# Study questions: a nanobody on a surface-adhesin protein E-like domain

The target is a surface-adhesin protein E-like domain-containing protein from Nitrosomonadales; the sequence may be one domain of it.

Target sequence: MKKLLLILILALMNTNAIAEWTAVKWDHEDGGLTLYVDHATIRKENNRVKMLSLTDFEVIEKNETDLFSSRTQNEFDCEGKKMRQLYYALYSGSMGKGKMEHSNSEHLKWMPVKSGSMEEAMWTIACGKKA

Starting nanobody, numbered straight through from its first residue: QVQLVESGGGLVQAGGSLRLSCAASGITVSYVRMAWYRQDPGKQRALVARISMRGSIYYDDSVKGRFTISRDNAKNTVHLQMNSLKPEDTAVYYCNAKDRGRFKDYWGQGTQVTVSS

Here is the predicted structure of the unmutated complex.
């Protein structure tokens, strides 16, 4: 019974998943990109949290033939107020659509989250903090 | 550690040509946006030309038809061919790399271009 229920839950979580991108604002936003997060991708393990984000560059790239976006997985240290990037993929279309043109799975170092930054906005959401 | 090193600046007569080079290390020029900026004394840096990751090119109107940006992936280098130079082109020129996957901007040290009458 528990095994079957767990398998069913995992199967439902993996079928027909559609990303729900929620737009995010931060203090020094310059209008050159739009940041989104997917709350359903938040995975907490003790003091560490992983979350997917998406950055859409459509406004900046208007004069280029390339419309593209990036999908990024970050890991957050909620007590230490630090983050690191784990993975990114660059897409030829807006909102993570089109061809994946390049990806990089090299983990960056842990870095402090600076006040007023895009990173702080993501950290606040991932760690369940009040902005 | 990312480094951008410009070269090819110098003194040239009006109507002449220069070729600026930007050698990159710590990044791959084909995976980032590369650009050339200029800076006049007391002013902010201004975009001269850019080449996107996929090869889309933009020029400032003042240099169209005279300057050509290009990318050499094998040498991990970006160039600015500057033809029909005018005294108004005199400035410090900077190589710029924008890494949209890492959300980082990188700048070179700048190279002086001086165009005499």
């Amino acid at each position: 019974m528990k095994k079957l229920l767990l398998i069913l839950i995992l199967a439902l979580m993996n079928t027909n998943a559609i990303a729900e991108w929620t737009a995010v604002k931060w203090d020094h936003e310059d209008g050159g990109l739009t940041l989104y997060v997917d709350h359903a991708t938040i995975r907490k393990e003790n003091n560490r949290v992983k979350m997917l984000s998406l950055t859409d560059f459509e406004v900046i790239e208007k004069n280029e033939t390339d419309l593209f976006s990036s999908r990024t997985q970050n890991e957050f240290d909620c007590e230490g107020k630090k983050m690191r990037q784990l993975y990114y993929a660059l897409y030829s279309g807006s909102m993570g659509k089109g061809k994946m043109e390049h990806s990089n799975s090299e983990h960056l170092k842990w870095m402090p989250v600076k006040s007023g930054s895009m990173e702080e906005a993501m950290w606040t959401i991932a760690c369940g903090k009040k902005a | 550690q990312v480094q951008l090193v410009e070269s090819g600046g110098g003194l040239v007569q009006a109507g002449g040509s220069l070729r600026l080079s930007c050698a990159a290390s710590g990044i791959t020029v084909s995976y980032v946006r590369m650009a050339w900026y200029r800076q006049d004394p007391g002013k902010q840096r201004a975009l001269v030309a850019r080449i996107s990751m996929r090869g889309s090119i933009y020029y400032d109107d003042s240099v169209k038809g005279r300057f050509t940006i290009s990318r050499d992936n094998a040498k991990n280098t970006v160039h600015l061919q500057m033809n029909s130079l005018k005294p108004e082109d005199t400035a410090v020129y900077y190589c710029n790399a924008k890494d949209r996957g890492r959300f980082k901007d990188y700048w070179g040290q700048g190279t002086q271009v001086t165009v005499s009458s």

The structures and binding effects described here are all computed, not measured; however plausible, they are predictions only.

## CDR2 and CDR3 across the strands

Is complex formation with the target favoured or disfavoured by R50K, D99E and G101F, made together in the parent sequence (the best design so far, here the starting one)? In CDR2, R50 packs on the target's E64 and forms a salt bridge with it. In CDR3, D99 only grazes target Y88, while the backbone of G101 hydrogen-bonds to target Q85.

Result: Disfavoured, by a wide predicted margin, and the parent sequence stands. The model finds no reliable placement, so the new contacts are unknown. R50K and D99E preserve charge, so the bulk of F101 in place of glycine may be the larger disturbance, though nothing here isolates it.

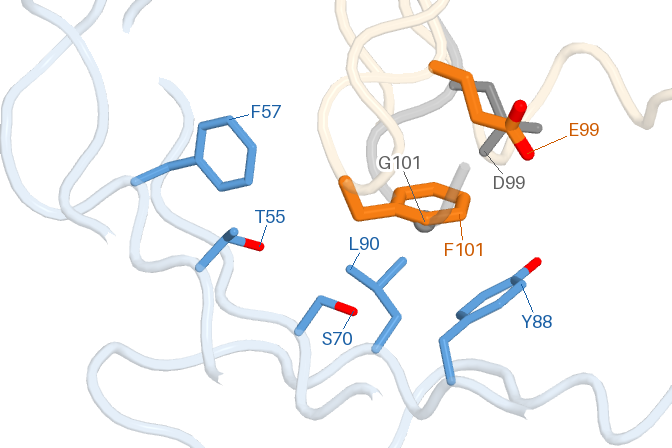
Close-up of G101F and D99E near target residues F57, S70, Y88 and L90, with the old side chains gray, the new ones orange and the target's residues blue. In every panel, a dashed line is a polar contact in that particular model; the text counts only contacts that most of the models share.

Consider S56N, R102D and F103H. Do they raise, lower or preserve binding to the target? S56, in CDR2, lies loosely near target N63, E64 and D66. In CDR3, R102 hydrogen-bonds to target Q85, N104 and the backbone of E106, and packs on Q85, Y88 and L108. F103 packs on target T55 and M118.

Result: They lower it, with a large predicted loss; none is kept. No trustworthy pose emerges to show new contacts. R102D puts a negative charge near the target's E106, where repulsion is a likely contributor.

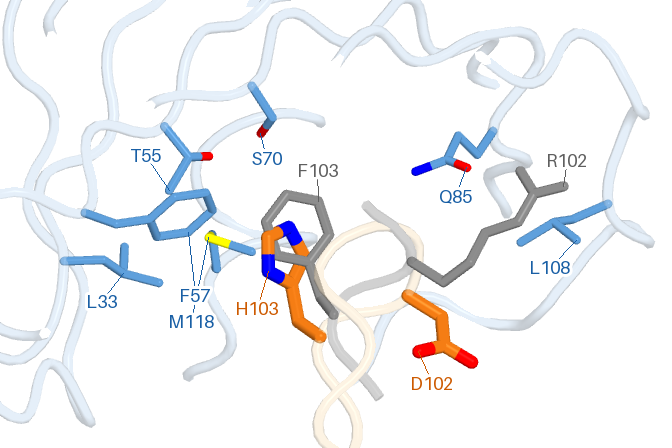
Close-up of F103H and R102D, laid onto the earlier design's pose, with target residues T55, Q85, L108 and M118 among those drawn.

Could R54K, R100H and R102Y give the binder a tighter hold on the target? R54, in CDR2, makes a backbone hydrogen bond to target D66, packs on D66 and E101, and forms a salt bridge with E101. R100, in CDR3, packs on target F57. R102 has the polar and packing contacts described above.

Result: No, a much looser hold is predicted, and the parent sequence is unchanged. The modelled interface is too uncertain to read. R102Y gives up a positive charge close to target E106, which may be part of the cost.

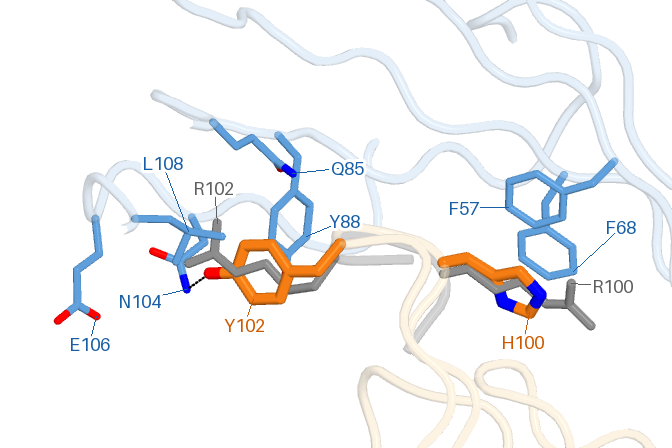
Close-up of R102Y and R100H beside target residues F57, Q85, N104 and E106.

Do R54L, S56R and R100G give this binder better affinity for the target than the parent sequence has? R54 bonds with target D66 and E101, S56 merely skirts N63, E64 and D66, and R100 covers F57.

Result: No, far poorer affinity is predicted, so all three are dropped. Again no dependable contacts can be listed. R100G removes the whole side chain that lay on F57, a plausible loss of packing.

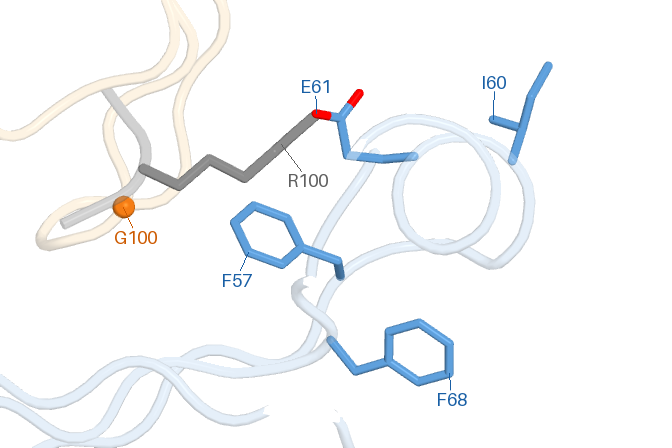
Close-up of R100G with target residues F57, I60, E61 and F68.

Is complex formation favoured or disfavoured by S56P, R100K and F103E? S56 makes only slight contact with the target, R100 packs on its F57, and F103 packs on its T55 and M118.

Result: Strongly disfavoured, by prediction; the parent sequence remains. The model does not settle on a pose. F103E swaps a greasy ring for a negative charge where the old residue packed on M118, an exchange likely to be unfavourable.

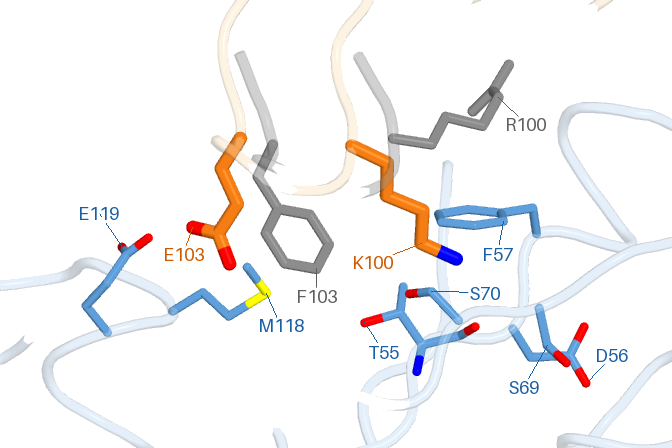
Close-up of R100K and F103E, laid onto the earlier design's pose, with target residues T55, F57 and M118 among those drawn.

## CDR1 and its neighbours

Consider Y31M, R54K and S56N. Do they raise, lower or preserve binding? Y31, in CDR1, packs on target H102. R54 holds target D66 and E101, and S56 sits at the edge of N63, E64 and D66.

Result: They lower it, plainly though not drastically, in the prediction; none is kept. M31 still packs on H102, and K54 keeps its salt bridge with E101 and its packing on D66 and E101, but the backbone hydrogen bond to D66 is gone. N56 only brushes T65 and D66, and the binder's M53 no longer packs on E101. These small losses may add up.

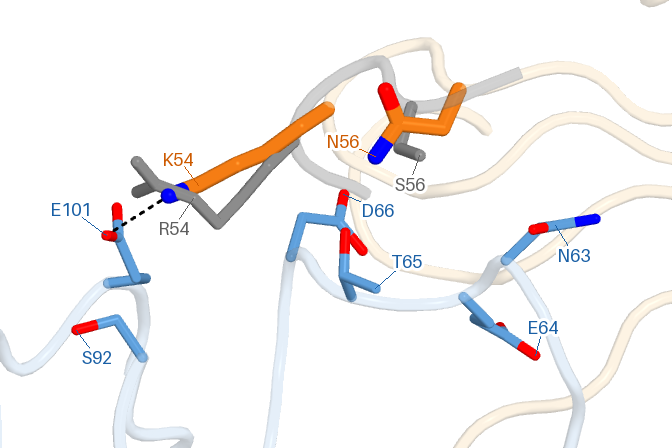
Close-up of R54K and S56N near target residues E64, D66, S92 and E101.

Could S52L, G101K and R102K give the binder a tighter hold? S52, in CDR2, packs on target E64 and hydrogen-bonds to D66. The G101 backbone bonds to target Q85, and R102 reaches Q85, Y88, N104, E106 and L108.

Result: No, a far looser hold is predicted, and nothing is carried forward. No contacts can be assigned with confidence. R102K keeps the positive charge, so charge alone may not be enough at 102, but the other two substitutions cloud the point.

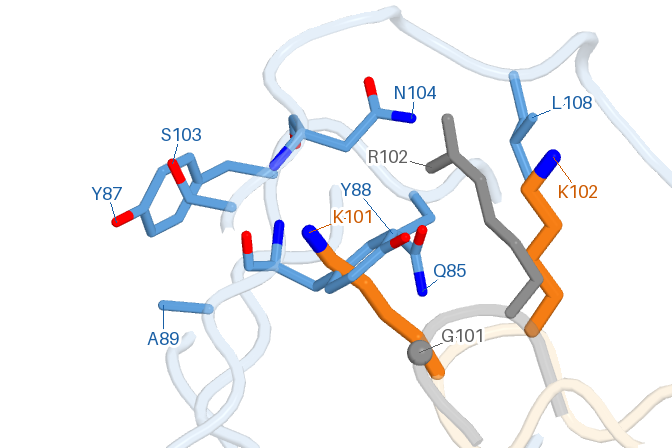
Close-up of R102K and G101K, laid onto the earlier design's pose, with target residues Q85, Y88, N104 and L108 among those drawn.

Do R33Y, M53F and R102I give better affinity than the parent sequence has? R33, in CDR1, just reaches target E64. M53, in CDR2, packs on target L90 and E101, and R102 makes its network of hydrogen bonds and packing.

Result: No, poorer affinity is predicted, though the loss is not among the largest; the parent stays. Y33 gains a hydrogen bond to T65 and packs on T65 and L67, and F53 packs on L67 and E101. I102 keeps Y88 and L108 but loses every hydrogen bond. Isoleucine's side chain cannot form them, a probable cost.

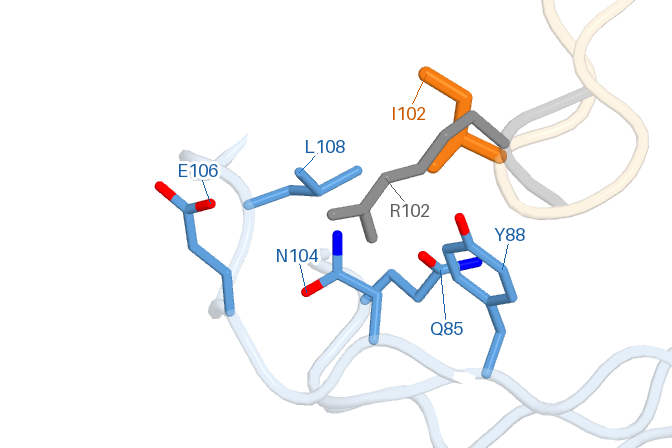
Close-up of R102I with target residues Q85, Y88, N104, E106 and L108.

Is complex formation favoured or disfavoured by R50Y, M53I and D99N? R50 pairs with target E64, M53 packs on L90 and E101, and D99 lies lightly against Y88.

Result: Disfavoured, with a large predicted penalty; all three are discarded. The new arrangement cannot be read reliably. R50Y removes the positive charge that faced E64, which is one likely reason.

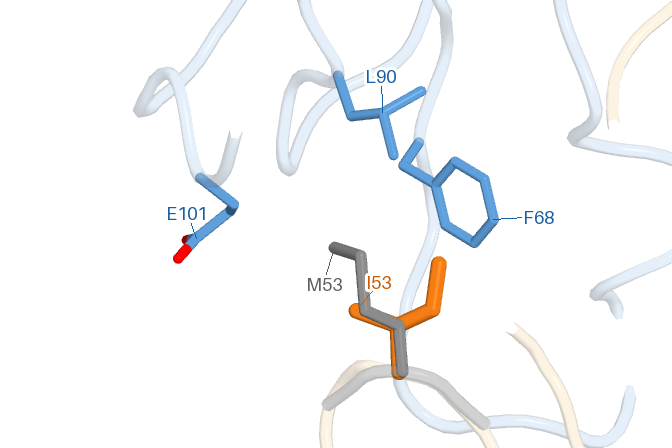
Close-up of M53I, laid onto the earlier design's pose, with target residues F68, L90 and E101.

## The aromatic and greasy patch

Consider M53F, R100Y and F103L. Do they raise, lower or preserve binding? M53 packs on target L90 and E101, R100 on F57, and F103 on T55 and M118.

Result: They raise it, a clear predicted gain, and F53, Y100 and L103 all join the parent sequence. F53 packs on target F68 and E101, Y100 spreads over F57, V59 and F68, and L103 touches F57 and M118. The binder's R50 also packs on E61, while S52 loses its hydrogen bond to D66. Tyrosine's aromatic ring probably suits the greasy patch, but the three changes came together.

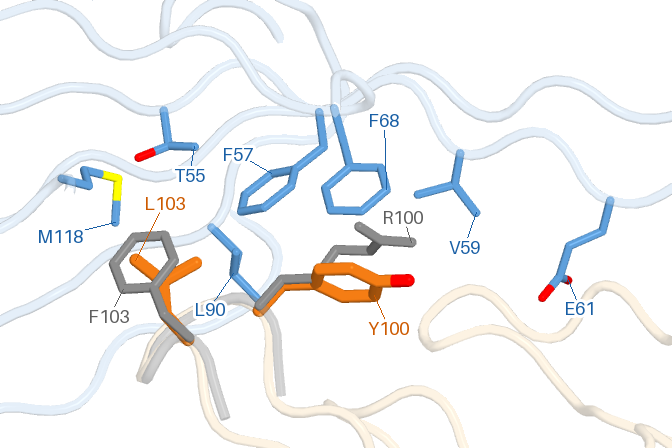
Close-up of R100Y and F103L near target residues F57, V59, F68 and M118.

Could S56D, G101L and R102W give the new parent sequence a tighter hold? S56 now grazes only target E64. The G101 backbone still bonds to Q85, and R102 forms a salt bridge with E106 and packs on L108.

Result: No, a much looser hold is predicted; the parent is unaltered. No pose is clear enough to interpret. R102W ends the charge pairing with E106, a plausible contributor.

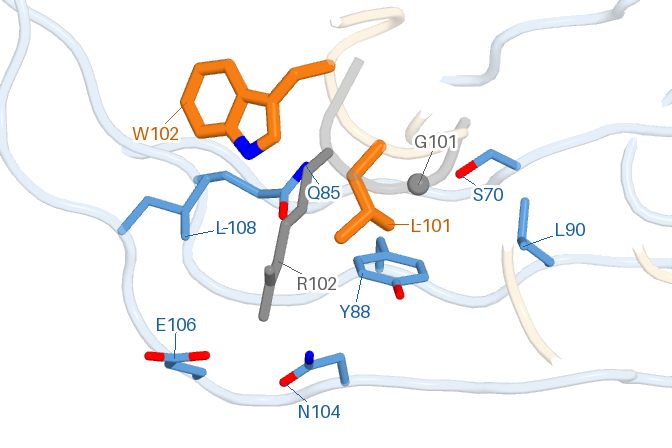
Close-up of R102W and G101L, laid onto the earlier design's pose, with target residues Q85, Y88, E106 and L108 among those drawn.

Do Y31R, Y100H and G101Q give better affinity than the parent sequence has? Y31 packs on target H102, Y100 on F57, V59 and F68, and the G101 backbone bonds to Q85.

Result: No, far poorer affinity is predicted, and none is retained. The contacts remain unresolved. Histidine is smaller and more polar than tyrosine, so Y100H may cover the greasy patch less well.

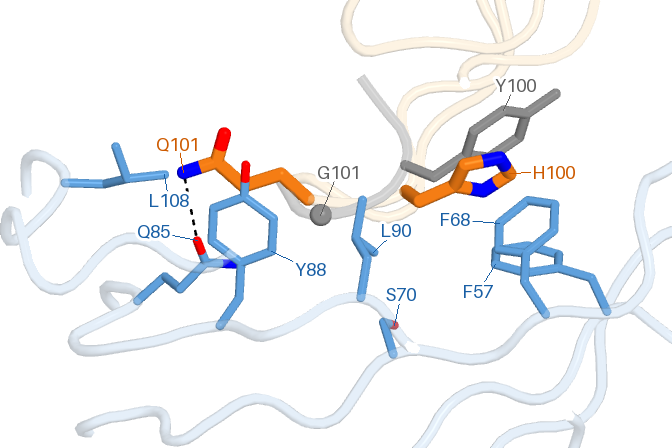
Close-up of Y100H and G101Q with target residues F57, F68, Q85 and Y88 among those drawn.

Is complex formation favoured or disfavoured by R54Q, G101L and L103Y? R54 now has a salt bridge with target D66, a hydrogen bond to the backbone of S92, and packing on S92 and E101. The G101 backbone bonds to Q85, and L103 packs on F57 and M118.

Result: Heavily disfavoured, the model predicts; the parent sequence holds. No firm binding arrangement appears. G101L adds bulk where glycine has no side chain, which may crowd the site.

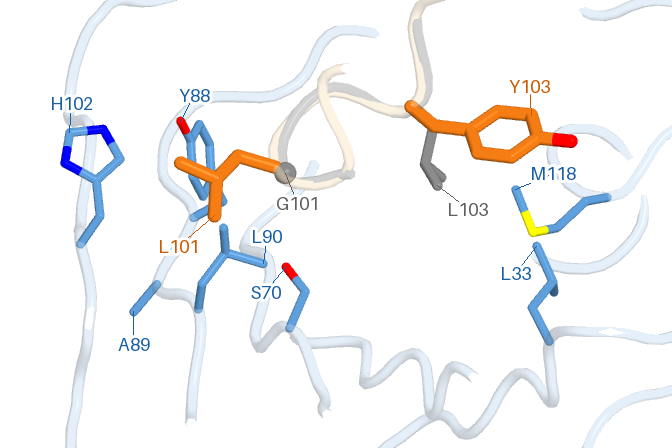
Close-up of L103Y and G101L, laid onto the earlier design's pose, with target residues S70, Y88, L90 and M118 among those drawn.

Consider Y31W, F53S and D99N. Do they raise, lower or preserve binding? Y31 packs on target H102, F53 on F68 and E101, and D99 touches Y88 only faintly.

Result: They lower it, and the predicted drop is large; nothing is adopted. The pose is too doubtful to give contacts. F53S trades an aromatic ring near F68 for a small polar side chain, a likely loss of packing.

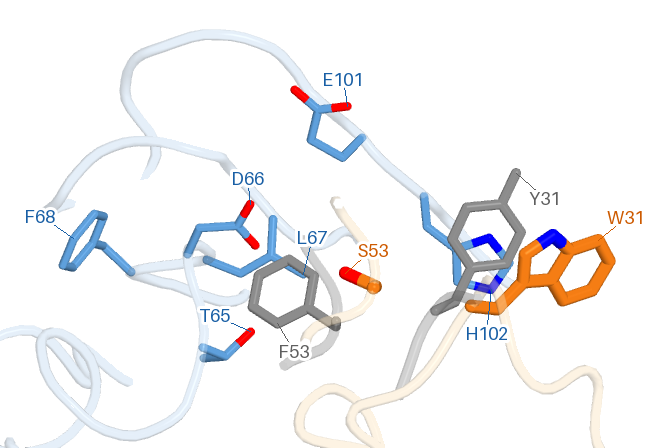
Close-up of F53S and Y31W near target residues L67, F68, E101 and H102.

Could D99M, G101N and L103V give a tighter hold? D99 barely meets target Y88, the G101 backbone bonds to Q85, and L103 packs on F57 and M118.

Result: No, a far looser hold is predicted, so the parent stays. The interface cannot be resolved, and the earlier contacts do not explain so large a loss. L103V is a mild change in size, but no variant separates it from the others.

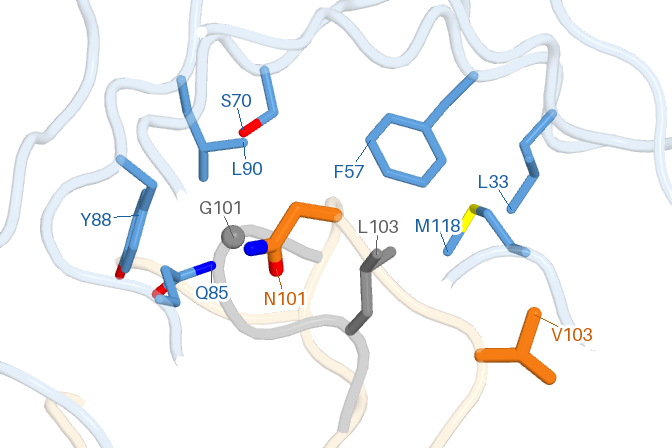
Close-up of G101N and L103V, laid onto the earlier design's pose, with target residues F57, Q85, Y88 and M118 among those drawn.

## The acidic side of CDR2

Do R54N, I57V and Y58G give better affinity than the parent sequence has? R54 bonds with target D66 and S92 and packs on E101. I57 skims E64, and Y58 packs on K62.

Result: No, about equal affinity is predicted, and the parent sequence is kept. N54 has no lasting contact, while V57 and G58 only skim E64. Elsewhere in the binder, L47 packs on E61, D60 packs on K62, and R50 gains a salt bridge with D66 but stops packing on E61. These gains may offset the losses.

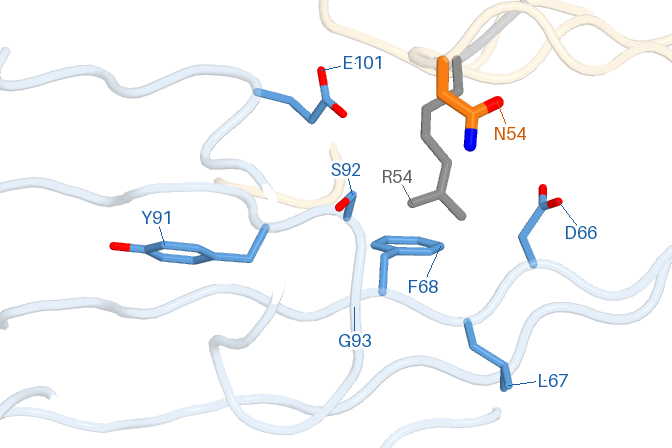
Close-up of R54N with target residues D66, F68, S92 and E101 among those drawn.

Is complex formation favoured or disfavoured by Y31H, R54N and Y58K? Y31 packs on target H102, R54 holds D66, S92 and E101, and Y58 packs on K62.

Result: Favoured, a clear predicted improvement; H31, N54 and K58 enter the parent sequence. H31 packs on H102 and adds a hydrogen bond to it, and N54 packs on E101. K58 packs on E64 and forms salt bridges with E64 and D66. The binder's R50 exchanges its E64 salt bridge for one with D66 and no longer packs on E61, while D60 packs on K62 and pairs with its charge. Lysine's positive charge probably suits this acidic area, though its share is not isolated.

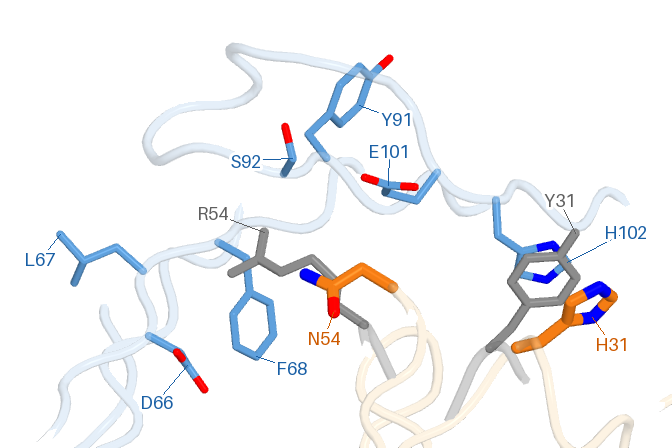
Close-up of R54N and Y31H near target residues D66, S92, E101 and H102.

Consider F53Y, Y59W and Y100K. Do they raise, lower or preserve binding? F53 packs on target F68, L90 and E101, Y59 hardly meets K62, and Y100 packs on F57, V59 and F68.

Result: They lower it, with a large predicted loss, and are not kept. The pose shifts. Y53 packs on L67 and L90, W59 has no steady contact, and K100 keeps F57 and gains a salt bridge with E61. R33 pairs with E64, K58 packs on N63, and R102 hydrogen-bonds to Q85. Against that, R50 loses its E61 salt bridge, N54 its packing on E101, and K58 its packing on E64. Lysine cannot replace tyrosine's aromatic packing, a likely part of the cost.

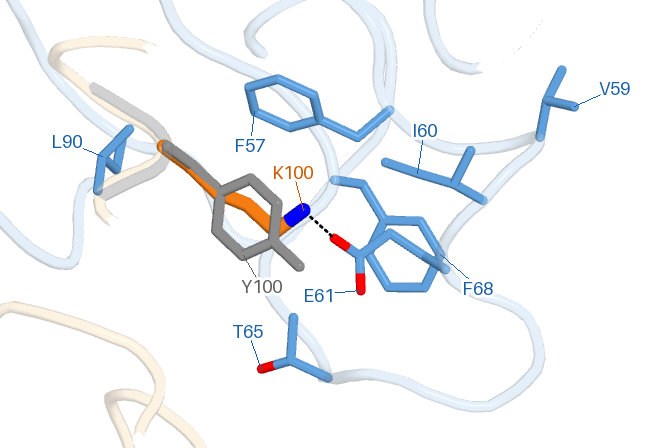
Close-up of Y100K with target residues F57, V59, E61 and F68 among those drawn.

## The overall best

The best design is the one carrying Y31H, M53F, R54N, Y58K, R100Y and F103L, predicted to bind far better than the start: QVQLVESGGGLVQAGGSLRLSCAASGITVSHVRMAWYRQDPGKQRALVARISFNGSIKYDDSVKGRFTISRDNAKNTVHLQMNSLKPEDTAVYYCNAKDYGRLKDYWGQGTQVTVSS

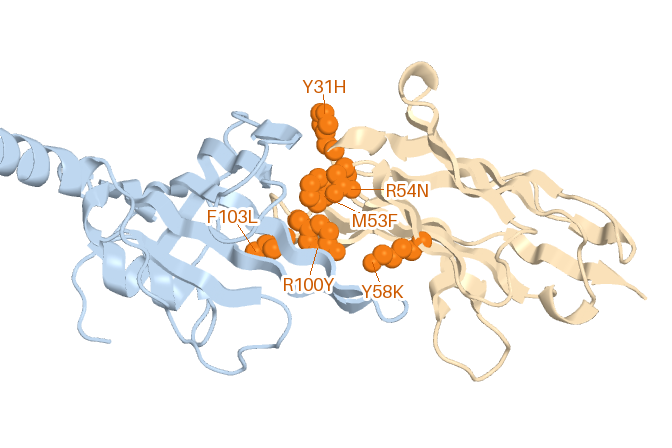
The whole final complex, with the target pale blue, the binder pale orange and the side chains that differ from the start shown as orange spheres.

## What this target wants from a binder

The predictions favor an aromatic side chain at 100, over the target's F57, V59 and F68; histidine, glycine and lysine there appear only in losing variants. F53 and L103 accompany Y100 in the best design, adding greasy contacts, but M53F also occurs in a losing variant, so it is no guarantee.

Positive charge suits the acidic side: R50 and K58 face target E61, E64 and D66. At 102, arginine serves E106 and N104 while packing on Y88 and L108, and all five replacements tried there sit in losing variants. H31 suits H102, and N54 is tolerated.

Best avoided, on these predictions, are any side chain at G101, whose backbone meets Q85, and changes to D99 or S56, which never appear in a winning variant. Polar or charged replacements at 103 also fare badly. Most of these edits came in threes, so each warning is a strong hint, not an isolated effect.